Side-chain chemistry at the surface of a nucleotidyltransferase

A binder for this site on a Blastocatellia nucleotidyltransferase faced a mixed surface, with hydrophobic side chains lying among charged groups across helices, strands and loops. Covering nonpolar atoms is generally favorable, whereas taking water away from polar ones has a cost.

Target sequence: MEKTLRVLNRMVKDGVIERYAIGGAVAAIFYVEPINTNDLDIFFHVQDPSAGLDILAPLYEYLGYLGYKGQGEAIDIEGWPVQFLPVFNPLLEEAVEQAKEVRFQRTKTNVMQAEHLVAIMLRQA

Starting minibinder, 68 residues in three helices: SLEELIKNAKERGGATDEEFKEFVDAVEKFKEILEPAVEEDGEFDEKTMKELMAAGPIIASFILRNFQ

Computed backbone of the complex, before any changes:
């Protein structure tokens, strides 16, 4: 998992995404997917979400350049299937902005707060 | 607040007491994992990350079963 998080942090450093947060199983509420997948759900925003018709295309191009290939909505990054979900409302934007920074081994990452997880799930449901 | 969100979830759903307790326990577990990990001078280790990732699906399952 640490190598997976390093790739995500490199995406931030290289400007592919502006900021991200780990969102637990929140993706299941927005998409018809199995709950209890091993997918790492990454909510993100970019500086210019209106730059193209497909916000995800630049991410997949970047990851493809690094040698990672997707299957459906998920990309296997260093042994973990990762699903990228763009923020599309103010609650999701707040959740990513206020996510708690934690350190996993030697790598920092952002984890969405419990309050936001529950609120997002209740609002969407 | 988290307490208000939990109360709203109970009022909106038709869950049994046992289902609701499982949901509350998962939400509280998620919060308790995140708070102490930040305050302790240790790393957020792999065990702690796995426990955090396990709580999310429990919360989502409750909401999908009871709020659709």
């Amino acid at each position: 998992m640490e190598k997976t998080l390093r790739v995500l942090n490199r995406m931030v450093k290289d400007g592919v995404i502006e900021r991200y947060a780990i969102g637990g199983a929140v993706a299941a509420i927005f998409y018809v997917e199995p709950i209890n997948t091993n997918d790492l759900d990454i909510f993100f925003h970019v500086q210019d979400p209106s730059a193209g018709l497909d916000i995800l295309a630049p991410l997949y191009e970047y990851l493809g350049y690094l040698g990672y290939k997707g299957q459906g909505e998920a990309i296997d990054i260093e042994g973990w299937p990762v699903q990228f979900l763009p923020v599309f409302n103010p609650l999701l934007e707040e959740a990513v902005e206020q996510a708690k920074e934690v350190r996993f081994q030697r790598t920092k990452t952002n984890v969405m707060q419990a309050e936001h997880l529950v609120a997002i799930m209740l609002r969407q449901a | 607040s988290l307490e208000e969100l939990i109360k709203n979830a109970k009022e909106r759903g038709g869950a049994t007491d046992e289902e609701f307790k499982e949901f509350v326990d998962a939400v509280e577990k998620f919060k308790e994992i995140l708070e102490p990990a930040v305050e302790e001078d240790g790393e957020f280790d792999e065990k702690t990350m796995k426990e955090l990732m396990a709580a999310g699906p429990i919360i989502a399952s409750f909401i999908l079963r009871n709020f659709q």

All structures and binding effects were computed, and none was measured. Each candidate was made from and compared with the reference, the best design up to that point. Substitutions were always in the binder.

The first candidate carried R12K in helix 1, where arginine hydrogen-bonded to the backbone of target L122. The substitution was predicted to destabilize the complex. No reliable binding geometry emerged, but lysine plausibly lacked the reach and hydrogen-bonding geometry of arginine.

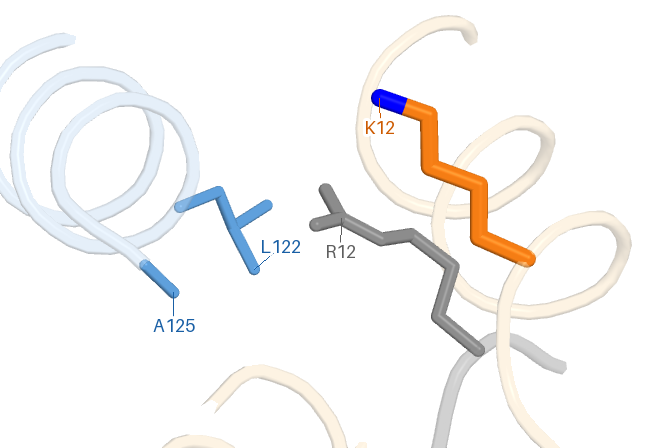
Binder R12K near target L122 and A125, with the old side chain gray, the new one orange and target residues blue. In every panel, a dashed line is a polar contact in that particular model; a bond that most other predictions lack is treated as absent in the text.

I63M altered a helix 3 residue nestled against target I29, M121 and L122. This too was predicted to destabilize the complex, and the binder could not be placed with confidence. The patch may have preferred compact, branched isoleucine to a longer, flexible chain.

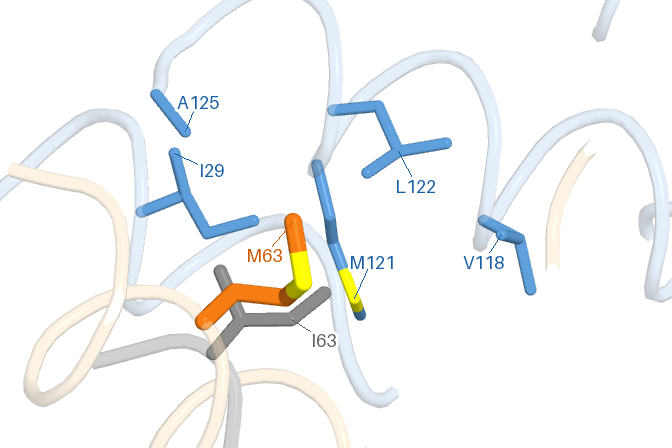
Binder I63M with target I29, M121 and L122.

P57A replaced a helix 3 proline that rested on target A25. It was predicted to stabilize the complex and became the reference. Alanine only grazed target A25, I35 and T37, while binder M49 gained target I22 and binder L52 lost target V111. Removing proline probably relaxed the helix by restoring a backbone hydrogen-bond donor.

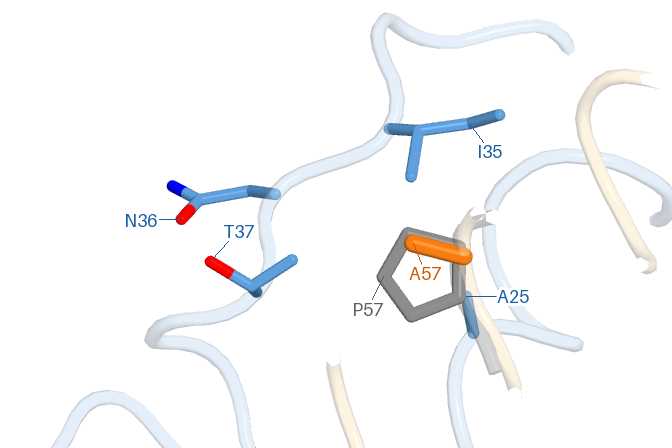
Binder P57A beside target A25, I35 and T37.

F44L+L64R changed two regions. Loop residue F44 lay against target V102 and F104 and paired its backbone with target R103, while L64 in helix 3 touched target I29 and I35. The pair was predicted to stabilize the complex and was kept. Leucine retained the V102 contact and backbone pairing, arginine hydrogen-bonded to the backbone of target A28 and E33, and binder E43 gained contact with target R103. Arginine's bonds to exposed carbonyls offered a possible explanation, although neither substitution was tested alone.

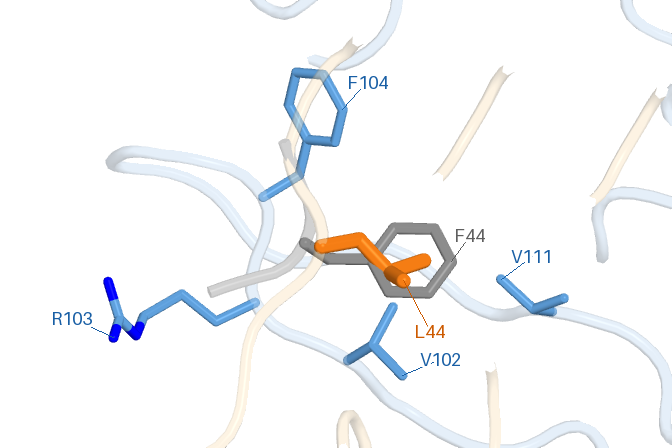
Binder F44L with target V102, R103 and F104.

In helix 2, F30Y+L34H replaced a phenylalanine touching target Q113, A114 and L117 and a leucine touching target V111. Predicted to stabilize the complex, both were carried forward. Tyrosine still covered A114 and L117 and added a hydrogen bond to the backbone of target M112. Histidine lay against target K100 and V111 through Q113, bonding to the backbone of V111 and M112. Binder R64 also reached the backbone of target Y31. Together the polar rings seemed to satisfy backbone groups while preserving packing.

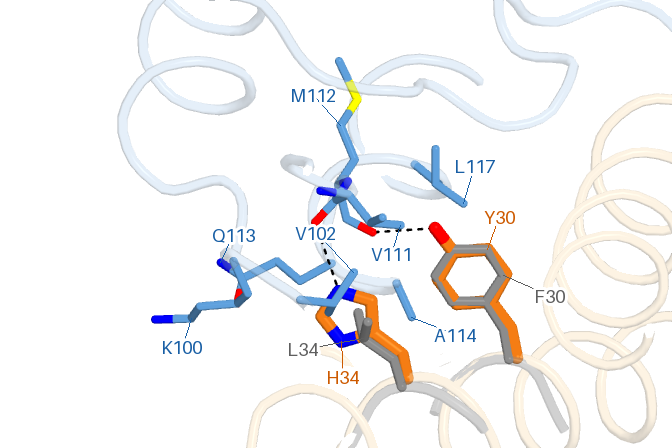
Binder F30Y+L34H with target K100, V111, M112, A114 and L117.

E43L replaced a loop glutamate that formed a salt bridge with target R103. The candidate was predicted to destabilize the complex. Leucine still touched the arginine but could not pair with its charge, a likely cause, though several packing contacts also shifted.

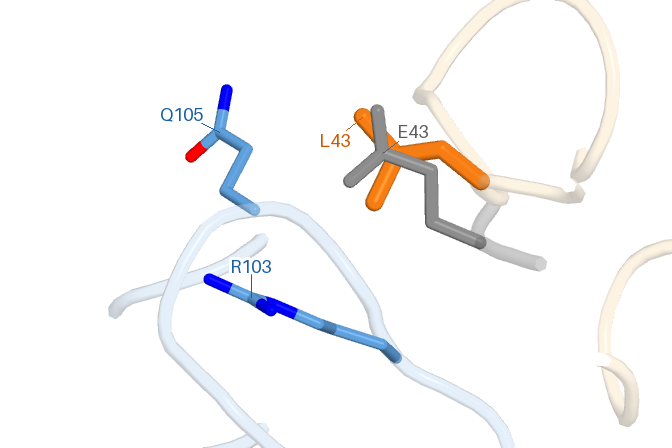
Binder E43L near target R103 and Q105.

G14D+D41G+D45T+S61T involved peripheral positions. Loop residues G14 and D41 had no persistent target contact, D45 brushed target F104, and S61 in helix 3 brushed target I35. The set was predicted to stabilize the complex and became the reference. Binder G41 now grazed target R103, the other three were much as before, and some packing elsewhere disappeared. The contacts did not explain the gain.

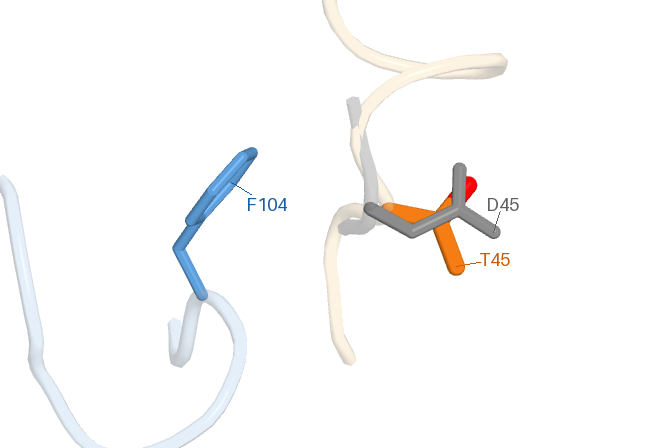
Binder D45T beside target F104.

Next came S1A+R12L+K50R+F67Y. The backbone of S1 bonded to target E115, R12 bonded to the backbone of target L122, K50 in helix 3 lay on target W80, and F67 near the C terminus covered target L122 and A125. The combination was predicted to destabilize the complex. Both hydrogen bonds vanished, R50 kept the tryptophan contact, and Y67 kept only L122. Blaming the loss of R12 would fit the R12K result, but the effects could not be separated.

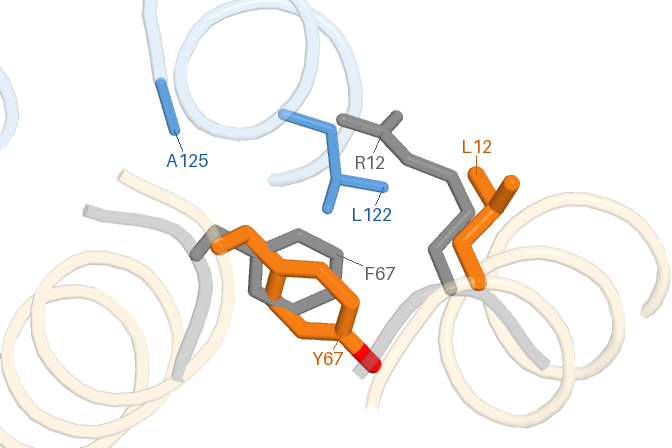
Binder R12L+F67Y with target L122 and A125.

Y30L+L44E+E46M+I63W spanned the interface. Y30 engaged target M112, A114 and L117, L44 met target V102 and R103, E46 in helix 3 skimmed the area around target F104, and I63 sat on target M121 and L122. These substitutions were predicted to destabilize the complex severely, and no dependable bound arrangement was found. A lost hydroxyl, a charge beside valine and an oversized ring could each have contributed.

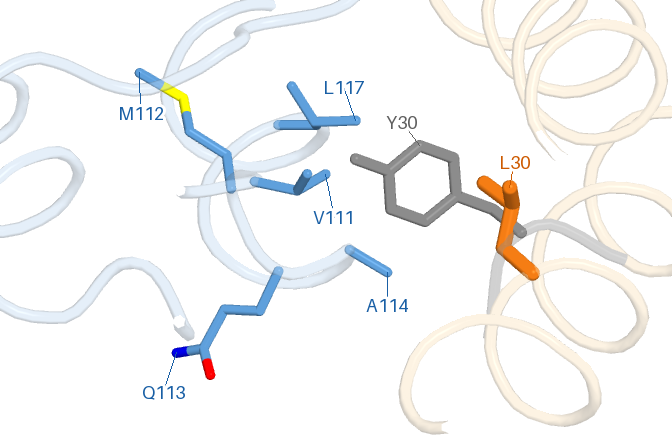
Binder Y30L, laid onto the earlier design's pose, near target M112, A114 and L117.

E43D+M53L shortened both the partner of target R103 and a helix 3 residue touching target L40. The prediction was a destabilized complex. The salt bridge and L40 contact survived, but binder H34 lost its packing and hydrogen bond with target M112. The shorter side chains may have shifted how the binder sat.

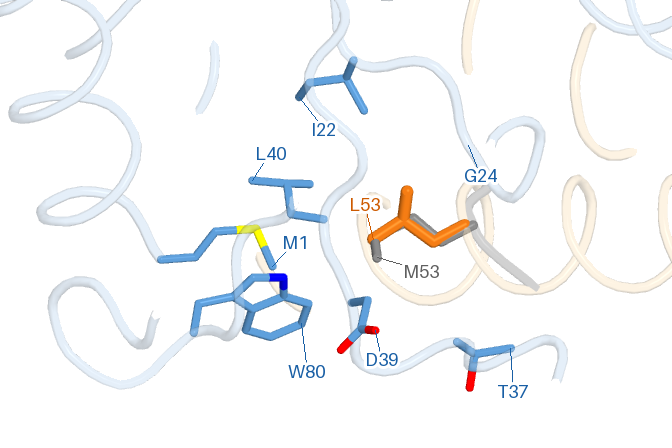
Binder M53L with target I22, L40 and W80.

S1K+A9F changed the serine bonded to target E115 and a helix 1 alanine facing target L122. A large destabilization was predicted. Phenylalanine still met L122, but lysine made no lasting contact, and binder L2, L5 and R12 each lost an interaction. The ring perhaps wedged helix 1 away, although lysine could have shared the blame.

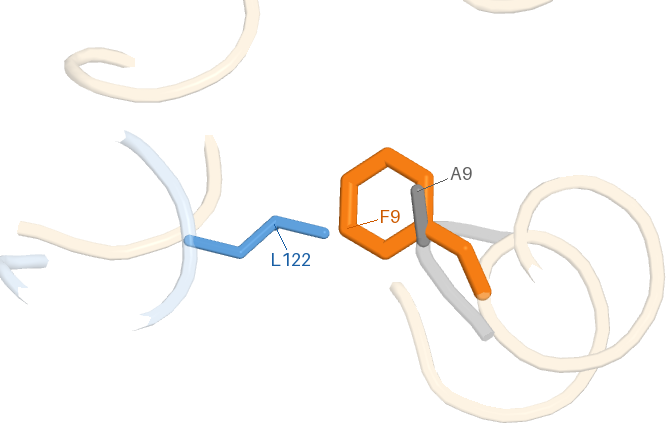
Binder A9F beside target L122.

M49Y replaced a helix 3 methionine lying among target M1, I22 and F104. Predicted stability was essentially unchanged, so the reference stood. Tyrosine touched target M1, I22, L40 and W80 and bonded to the backbone of target D39. Binder K50 and M53, however, lost target W80 and L40 respectively, suggesting that the ring largely took over its neighbors' work.

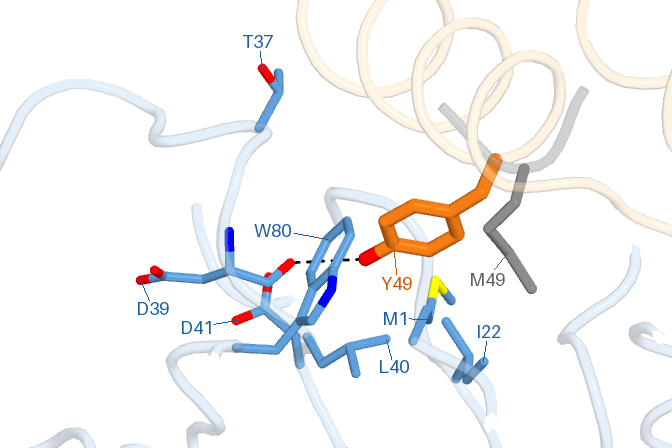
Binder M49Y among target M1, I22, D39, L40 and W80.

F23H+T61M altered two light contacts, from helix 2 to target V118 and from helix 3 to target I35. The pair was predicted to destabilize the complex. Methionine settled against I35, but histidine lost touch with the target, binder L5 left target V118 and L122, and binder H34 lost its bond to target M112. Binder F23 may have helped hold the helices in position.

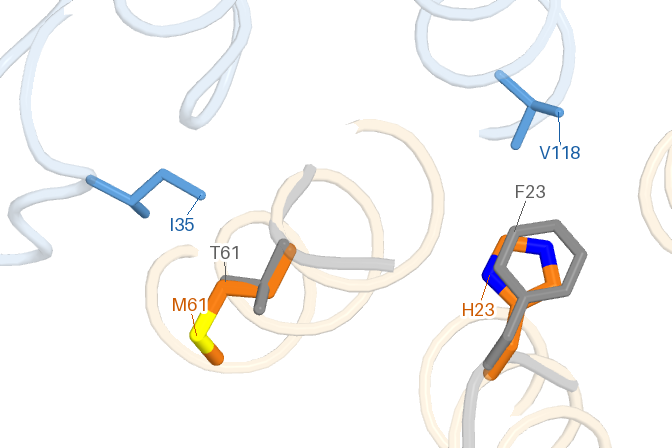
Binder F23H+T61M with target I35 and V118.

F67V exchanged the ring covering target L122 and A125 for a small branched side chain. It was predicted to stabilize the complex and was retained. Valine touched the same residues, so the contacts gave no clear reason; it may simply have fitted more easily.

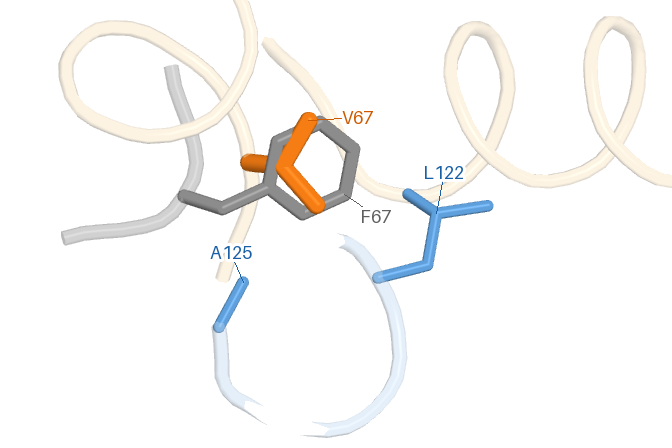
Binder F67V near target L122 and A125.

In N8E+V24T+P36R+G56S, the original N8 of helix 1 grazed target L122, V24 and P36 of helix 2 had no regular target partner, and G56 of helix 3 lightly met target A25, L117 and M121. The candidate was predicted to stabilize the complex and became the reference. Serine fitted against target G24 and A25 and bonded to the A25 backbone, glutamate leaned on target L122, and binder A37 gained target V102. T24 and R36 stayed off the interface. Closer packing and the removal of proline and glycine from helices might both have helped.

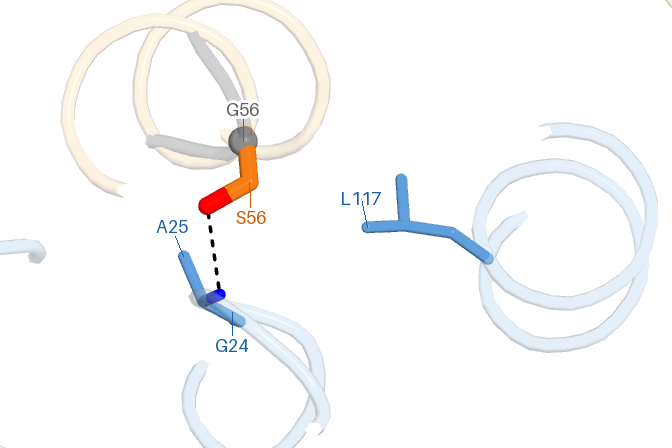
Binder G56S with target G24, A25 and L117.

L2H+A37K replaced a helix 1 leucine on target A114 and E115 and the helix 2 alanine on target V102. It was predicted to destabilize the complex strongly. Histidine lost A114, lysine scarcely reached V102, and binder I59 lost target L117. A new salt bridge from binder K31 to target E115 and packing of binder V27 on target V118 apparently failed to offset these nonpolar losses.

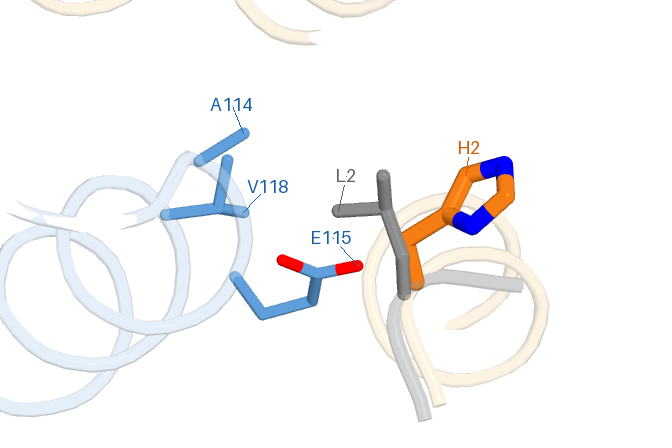
Binder L2H near target A114, E115 and V118.

The best design overall combined N8E+G14D+V24T+F30Y+L34H+P36R+D41G+F44L+D45T+G56S+P57A+S61T+L64R+F67V. It was predicted to form a far more stable complex than the starting binder, with a confidently modelled interface.

Final sequence: SLEELIKEAKERGDATDEEFKEFTDAVEKYKEIHERAVEEGGELTEKTMKELMAASAIIATFIRRNVQ

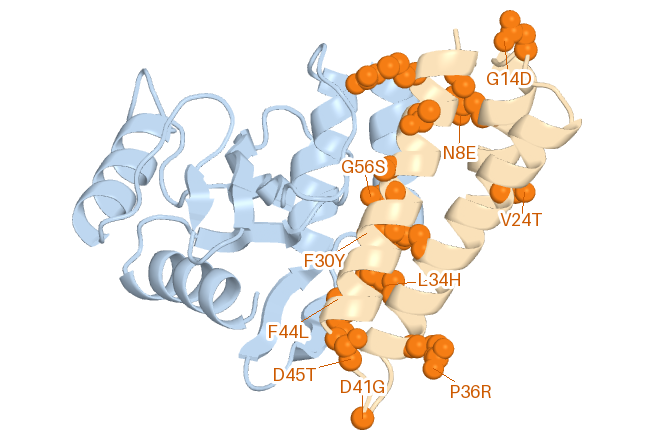
The final complex, with the target pale blue, the binder pale orange and side chains differing from the start as orange spheres.

The predictions favored modestly sized nonpolar side chains along the target helix from A114 to L122, supplied by binder L2, L5, I59, A60, I63 and V67, with binder M49 and M53 covering target M1, F104 and L40. Around this packing they favored hydrogen bonds to the target backbone, from arginines at binder positions 12 and 64, polar rings at 30 and 34, and serine at 56, although most of these arrived in groups. In the loop, the favored arrangement paired the backbone of binder L44 and the charge of binder E43 with target R103.

The predictions argued against replacing binder R12 or I63, removing the charge at 43, or keeping proline at 57. Less certainly, because the evidence came from combined substitutions, they disfavored bulk at binder position 9 and polar or charged side chains at 2, 23 and 37.